Sequence changes in an antibody Fv designed against RadC

Target, the DNA repair protein RadC from Sphingobium (possibly a single domain): MEGVFNLFTGLRHERIHFLFFDERGEARGNLYFDGCINAAQFDLALVLRSALLRDASSIVVAHNHPGGRPEPSSADVASTLRIIEACKMVGISCSDHLIVAAHNIFSFREQGLM

Starting Fv, numbered sequentially along each chain: VH: QVQLLQSGAELVRPGASVTLSCKASGYTFTNFAIHWVKQTPVRGLDWIGAFNPILGNAASNQKVKGRAILTADKSSSTAYMELRSLTSEDSAVYYCTRTPTSTSMSVWGTGTTVTVSS VL: DVLMTQTPLSLPVSLGGQASISCRSSQSLRDVLGIDRLEWYLQKPGQSPKLLIYKASNRASGVPDRFSGSGSGTDFTLKISRVETEDLGVYYCFQSDIDSSTFGGGTKLEIK

The two are predicted to dock like this:
């Protein structure tokens, strides 16, 4: 996941990416939204429709904490739960949530939490 | 030192419930999932379920679905497994464990023996 | 649920010999990040299991380099070169997933 850092290089604000993958793990594009994960109005319905139209079977979520720590906030936790449940309803897996802060990354999957 | 300290042996009757505890120390409890594992001589190690302390949810295998309730108390860094409607097939040693990550090794409790006798 | 089939069930070996244990899963363990979350554990009599290998091929801290894990997807192997008496016990493979994890049936390593 070295390319994940490049998604956020130079940003001074929060951005959330939804990375789409097929059943073979091949990339099927992404979408992103600007703003805080708890305050940003990311359109989860659009994300799921886009994933289905791209024949994605899984999504990886990635967002940044500009000037902060990579550990998830309570808002990050709430949003992660919402995304996981929404993906389940349409038969798509949410494979990971990555949080980038400077040169550090927190992975829910790597911690055994997803 | 990272430790998982498990509650003592339980002797219970069929149809009853038991609650096993697993107290974590030496690490940040909410950073790691706790898994529960059953062991019998015949079947060896058998995964029961896991609790995710940061997301607050749990999962369990189908053989115990509906009978196993996995919870935690974050303030005491303690995970719990309640197993309901016990039968003799539930007699076993039960472990709690923290699975490995890239930066952290696995940790296992010493096990709790549950004996279900009529 | 993922089924984990471990062979052999019993593995007699000479001291100083080699041992090879197979673990096969009913579906690929490789996630979209290219990681196989497959672990190997050794349980000695009267003890809790101890981690040997994680992510299919990484040795845990303190594990001698005569233990090696290999494989990917659905087929995994644990190899032990120059078996010592401290290696005796029951070996388990484990696919680790917070929603549904599975142990293999175990392999008892014993001296011929």
């Amino acid at each position: 996941m070295e390319g994940v850092f490049n998604l956020f290089t130079g940003l001074r604000h929060e951005r959330i990416h939804f990375l789409f993958f097929d059943e073979r793990g091949e990339a099927r594009g992404n979408l992103y939204f600007d703003g805080c994960i708890n305050a940003a109005q990311f359109d989860l319905a659009l994300v799921l429709r886009s994933a289905l139209l791209r024949d994605a079977s899984s999504i990886v979520v990635a967002h940044n904490h500009p000037g902060g720590r990579p550990e998830p906030s309570s808002a990050d936790v709430a949003s992660t739960l919402r995304i996981i449940e929404a993906c389940k309803m349409v038969g798509i897996s949410c494979s990971d949530h990555l949080i980038v802060a400077a040169h550090n990354i927190f992975s829910f999957r790597e911690q055994g939490l997803m | 030192q990272v430790q998982l300290l498990q509650s003592g042996a339980e002797l219970v009757r069929p149809g009853a419930s038991v609650t096993l505890s697993c107290k974590a120390s030496g690490y940040t409890f909410t950073n790691f999932a706790i898994h529960w594992v059953k062991q019998t001589p015949v079947r060896g190690l058998d995964w029961i379920g896991a609790f995710n302390p940061i997301l607050g949810n749990a999962a369990s295998n189908q053989k115990v679905k509906g009978r196993a309730i996995l919870t935690a108390d974050k303030s005491s860094s303690t995970a719990y497994m309640e197993l309901r409607s016990l039968t003799s097939e539930d007699s076993a040693v039960y472990y709690c464990t923290r699975t490995p990550t890239s930066t952290s090794m696995s940790v296992w409790g010493t096990g709790t023996t549950v004996t279900v006798s009529s | 649920d993922v089924l984990m089939t471990q062979t052999p069930l019993s593995l007699p070996v000479s001291l100083g010999g080699q041992a090879s244990i197979s673990c096969r899963s009913s579906q690929s363990l490789r996630d979209v990040l290219g990681i196989d979350r497959l672990e190997w554990y050794l349980q000695k009599p009267g003890q809790s299991p101890k981690l040997l290998i994680y992510k299919a091929s990484n040795r845990a801290s303190g594990v001698p380099d005569r233990f090696s894990g290999s494989g990917s997807g659905t087929d995994f192997t644990l190899k032990i070169s120059r078996v010592e008496t401290e290696d005796l016990g029951v070996y388990y493979c484990f696919q680790s997933d917070i929603d549904s994890s599975t142990f293999g049936g175990g392999t008892k390593l014993e001296i011929k």

All structures and outcomes below are computed predictions, and none was checked by experiment.

Trial 1. Light D97T/I98R altered two CDR-L3 residues: D97 formed a salt bridge with target R109, and I98 lay against target M114. The pair was computed to be strongly unfavorable, and the starting design remained the running best. No reliable complex emerged. Removing an acid and adding a base near R109 may have caused repulsion, though the changes were not separated.

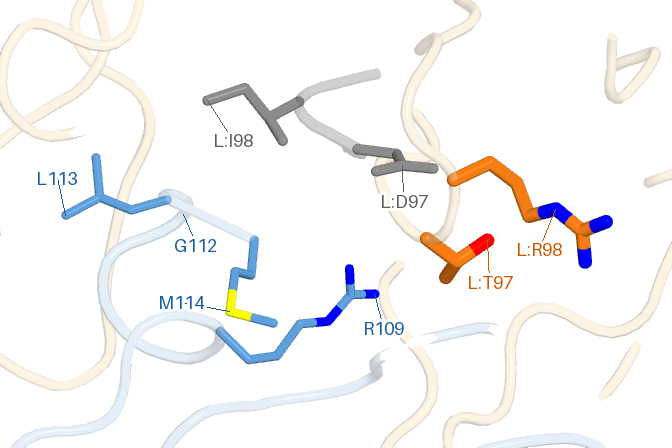
Light D97T/I98R, overlaid on the earlier pose near target R109 and M114, with old side chains gray, new ones orange and target residues blue. Only one of the repeated predictions is pictured each time, with dashes for its possible hydrogen bonds; the description keeps to bonds found in a majority of the models.

Trial 2. In heavy L55T/light K55Y, the CDR-H2 leucine had covered target V77, T80, L81 and F108, and the CDR-L2 lysine had paired with target E110. The variant was predicted to bind much more weakly and was dropped. Its placement was uncertain, plausibly because it gave up both hydrophobic coverage and a salt bridge.

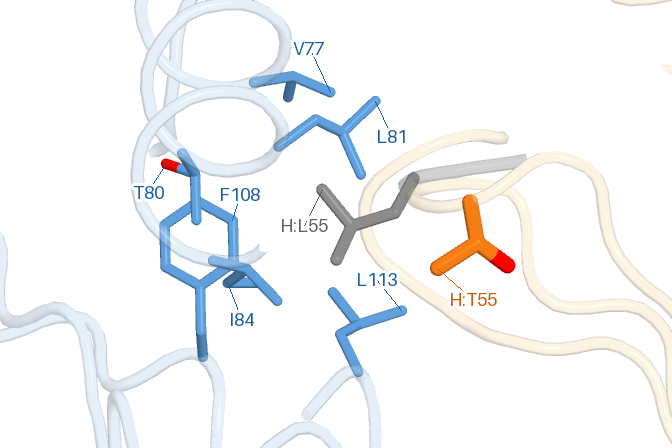
Heavy L55T with target V77, T80, L81 and F108.

Trial 3. Heavy N31F/light R37F put phenylalanines in CDR-H1 and CDR-L1. Heavy N31 had hydrogen-bonded through its backbone to target Q111, while light R37 lay against target R109 and bonded to its backbone. This variant was predicted to bind more tightly and became the running best. Heavy F31 kept the backbone bond and reached target E71, P72 and F106, and light F37 still rested on R109. Heavy F32 and A33 also engaged target Q111, although heavy L55 lost part of its packing. Added aromatic contact and relief of repulsion between arginines may both have helped.

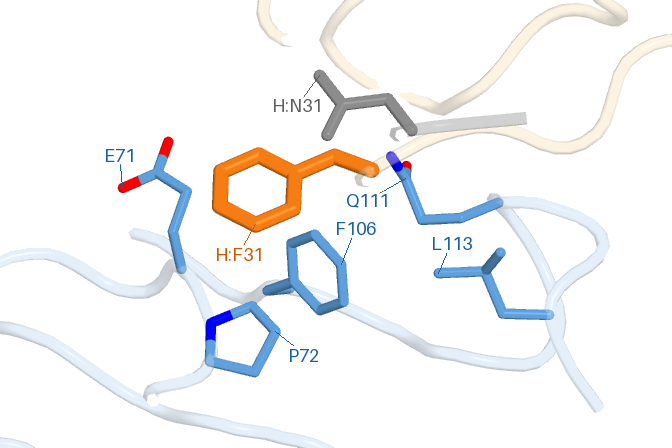
Heavy N31F with target E71, P72, F106 and Q111.

Trial 4. Heavy N52W/T101H replaced N52 in CDR-H2, which touched target L113 and hydrogen-bonded to its backbone, and T101 in CDR-H3, which contacted target E110 and Q111. The result was computed to be highly unfavorable, so neither change was kept. No dependable pose was found. Both rings may have been too bulky, and tryptophan probably could not reproduce the asparagine's bond.

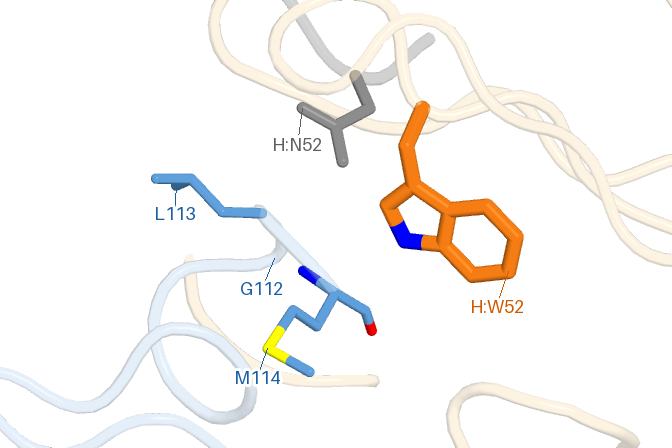
Heavy N52W with target G112, L113 and M114.

Trial 5. Heavy N52H/light F37D changed the asparagine bonded to target L113 and the phenylalanine lying on target R109. Much weaker binding was predicted, and the running best stood. The model could not settle on a complex. An acid might have paired with R109, but any such gain apparently failed to offset the loss of the ring, the asparagine or both.

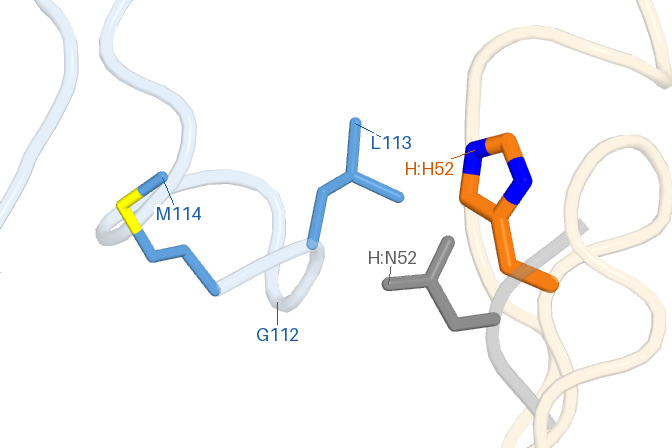
Heavy N52H, overlaid on the earlier pose, with target G112, L113 and M114.

Trial 6. Heavy F32Y/light F37Q modified the rings that contacted target Q111 and R109, respectively. The combination was computed to be markedly unfavorable and was discarded. With no trustworthy pose, the cause was unclear: glutamine offered R109 no flat aromatic face, and the added tyrosine hydroxyl may have lacked room.

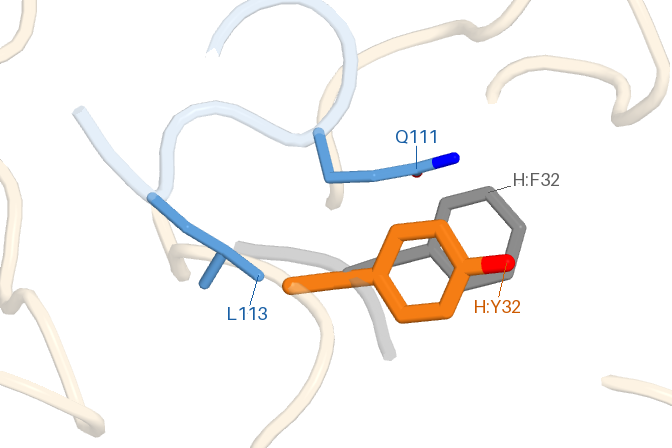
Heavy F32Y with target Q111 and L113.

Trial 7. Heavy F31Y/N52Y introduced tyrosines where F31 met target E71, P72, F106 and Q111, and where N52 held target L113. The variant was predicted to bind far more weakly and was not retained. Its binding mode was unresolved. Every ring tried at heavy 52 had now accompanied a large loss, suggesting a need for a compact hydrogen-bonding residue, although none was tested alone.

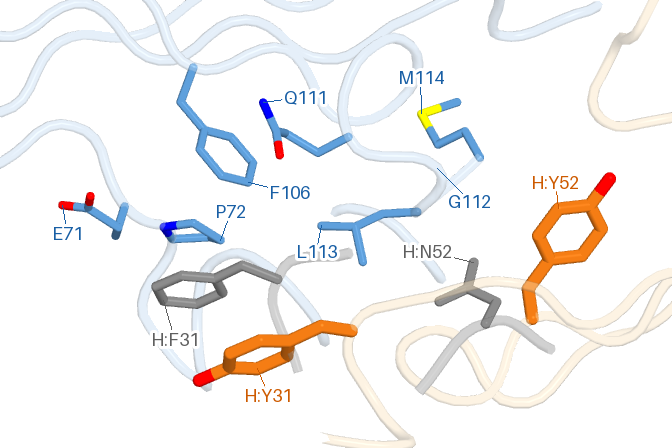
Heavy F31Y/N52Y with target P72, F106, Q111 and L113.

Trial 8. Heavy S102D/light L33Y replaced a CDR-H3 serine hydrogen-bonded to target E110 and a CDR-L1 leucine touching target M1 and V60. This was computed to be strongly unfavorable, leaving the running best unchanged. No credible arrangement was obtained. Aspartate may have been repelled by E110, or tyrosine may have crowded the leucine's site.

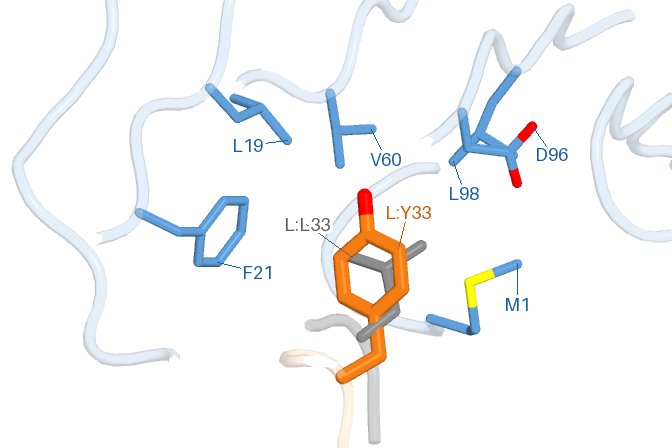
Light L33Y, overlaid on the earlier pose, with target M1, V60 and L98.

Trial 9. In heavy I54M/S102N, the CDR-H2 isoleucine had touched target V77 and L113, and the serine had bonded to target E110. Tighter binding was predicted, and both changes entered the running best. Heavy M54 extended its contacts to target P72 and F108, whereas heavy N102 only grazed E110. The longer, flexible methionine probably filled the hydrophobic patch better, and the serine's bonds appeared dispensable.

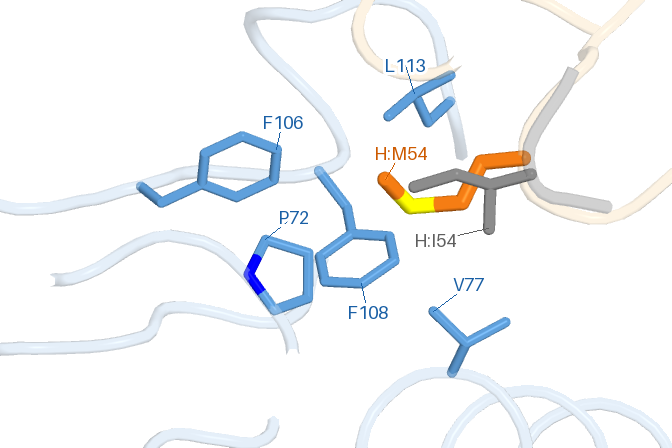
Heavy I54M with target P72, V77, F108 and L113.

Trial 10. Light V32P/D97S changed a CDR-L1 valine resting on target F21 and an aspartate that by now had only marginal contact with target R109 and M114. The pair was computed to be favorable and was carried forward. Light P32 retained F21 and added target V60 and S95, while light S97 stayed peripheral. Proline may have fitted this surface more closely or stiffened the loop, and the aspartate no longer had a salt bridge to lose.

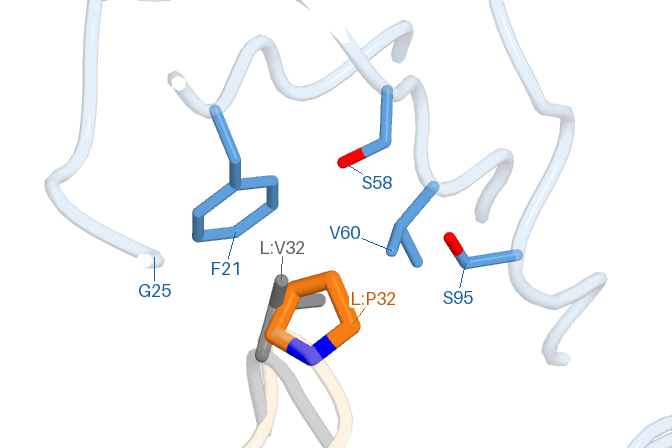
Light V32P with target F21, V60 and S95.

Trial 11. Heavy L55N/P100R replaced the leucine then covering target T80, L81 and F108, along with a CDR-H3 proline that skimmed target E110. The variant was predicted to bind much more weakly and was set aside. It could not be placed reliably. As in trial 2, a polar residue at heavy 55 probably suited this largely nonpolar surface poorly, though removing the proline may also have reshaped CDR-H3.

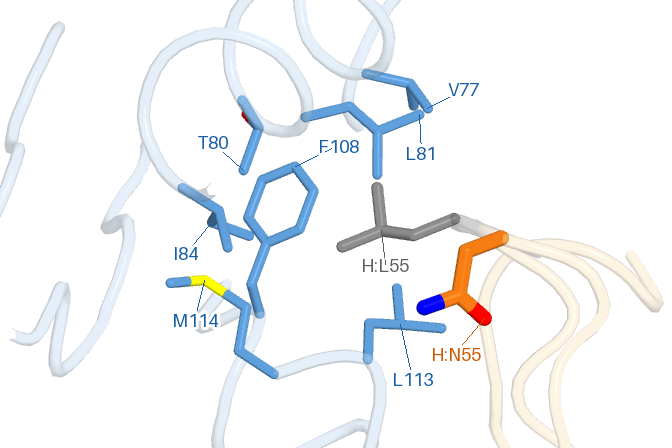
Heavy L55N with target T80, L81 and F108.

Trial 12. Light P32V/K55L restored valine where proline met target F21, V60 and S95, and replaced the lysine paired with target E110. The changes were computed to be highly unfavorable, and the running best was kept. No convincing pose resulted. Because valine had been compatible with earlier complexes, the lost salt bridge was the likelier main cause.

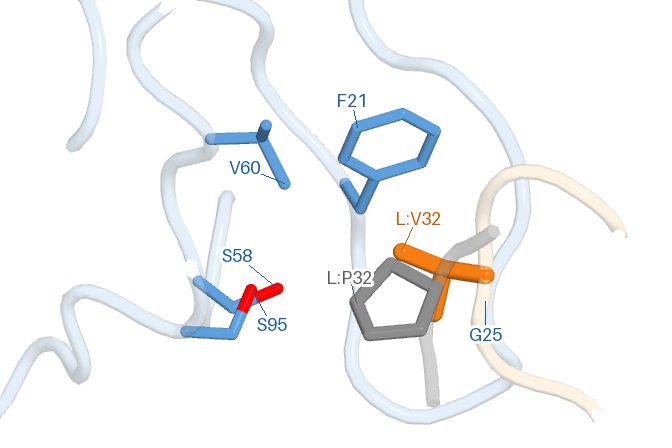
Light P32V with target F21, V60 and S95.

Trial 13. Light I35L/F37Y altered two CDR-L1 residues: I35 brushed target M1 and E110, and F37 lay on target R109 and E110. Predicted binding was essentially unchanged, and the variant was not adopted. Light L35 made closer contact with E110, and light Y37 kept the phenylalanine's partners, while heavy L55 traded target F108 for V77. Either aromatic ring seemed adequate at light 37.

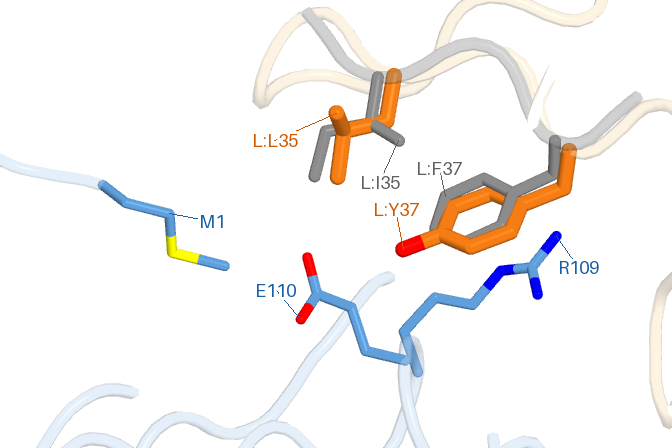
Light I35L/F37Y with target M1, R109 and E110.

Trial 14. Heavy F31G/N102S removed the ring on target E71 and F106, whose backbone bonded to target Q111, and restored serine where asparagine grazed target E110. Far weaker binding was predicted, so the running best stood. Heavy G31 made only faint contacts, heavy S102 sat loosely by target N104 and I105, and heavy L55 lost target L81 and F108. Serine had been tolerated earlier, so the missing ring or glycine's flexibility probably let the antibody shift.

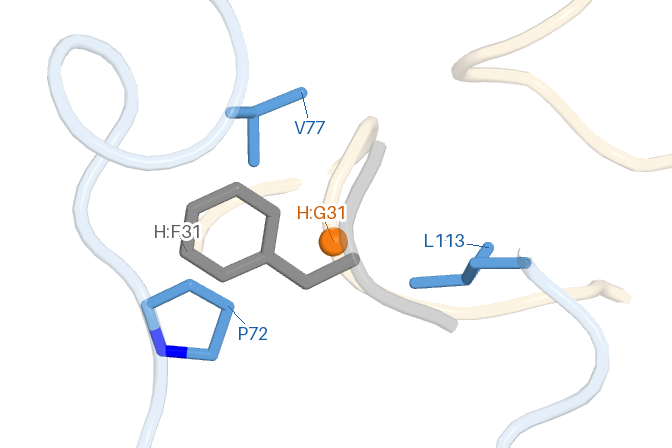
Heavy F31G, with the earlier binder overlaid on the new pose, near target P72, V77 and L113.

The best design overall came from trial 10 and carried heavy N31F/I54M/S102N and light V32P/R37F/D97S. It had a confidently modelled interface and was predicted to bind far more tightly than the start.

Final sequence: VH: QVQLLQSGAELVRPGASVTLSCKASGYTFTFFAIHWVKQTPVRGLDWIGAFNPMLGNAASNQKVKGRAILTADKSSSTAYMELRSLTSEDSAVYYCTRTPTNTSMSVWGTGTTVTVSS VL: DVLMTQTPLSLPVSLGGQASISCRSSQSLRDPLGIDFLEWYLQKPGQSPKLLIYKASNRASGVPDRFSGSGSGTDFTLKISRVETEDLGVYYCFQSSIDSSTFGGGTKLEIK

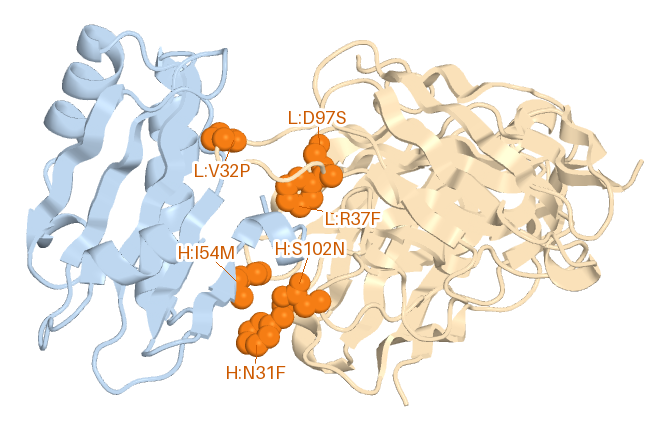
The final complex, with the target pale blue, the binder pale orange and the changed side chains as orange spheres.

Because changes came in pairs, preferences at single positions remain inferences. The predictions favored a binder that held the target's C-terminal stretch, R109 to M114, with hydrophobic contacts on either side. On the heavy chain, this meant phenylalanine at 31 against target E71 and F106, backbone bonds from 31 and 33 to target Q111, and asparagine at 52 for the backbone of target L113. Methionine at heavy 54 and leucine at heavy 55 covered the patch around target V77, L81 and F108. On the light chain, they favored proline at 32 against target F21 and V60, phenylalanine or tyrosine at 37 over target R109, lysine at 55 opposite target E110, and nonpolar residues at 33 and 98. They argued against rings at heavy 52, polar residues at heavy 55, glycine at heavy 31, aspartate or glutamine at light 37, and loss of the positive charge at light 55. More tentatively, they disfavored an added acid beside target E110 or an added base near target R109.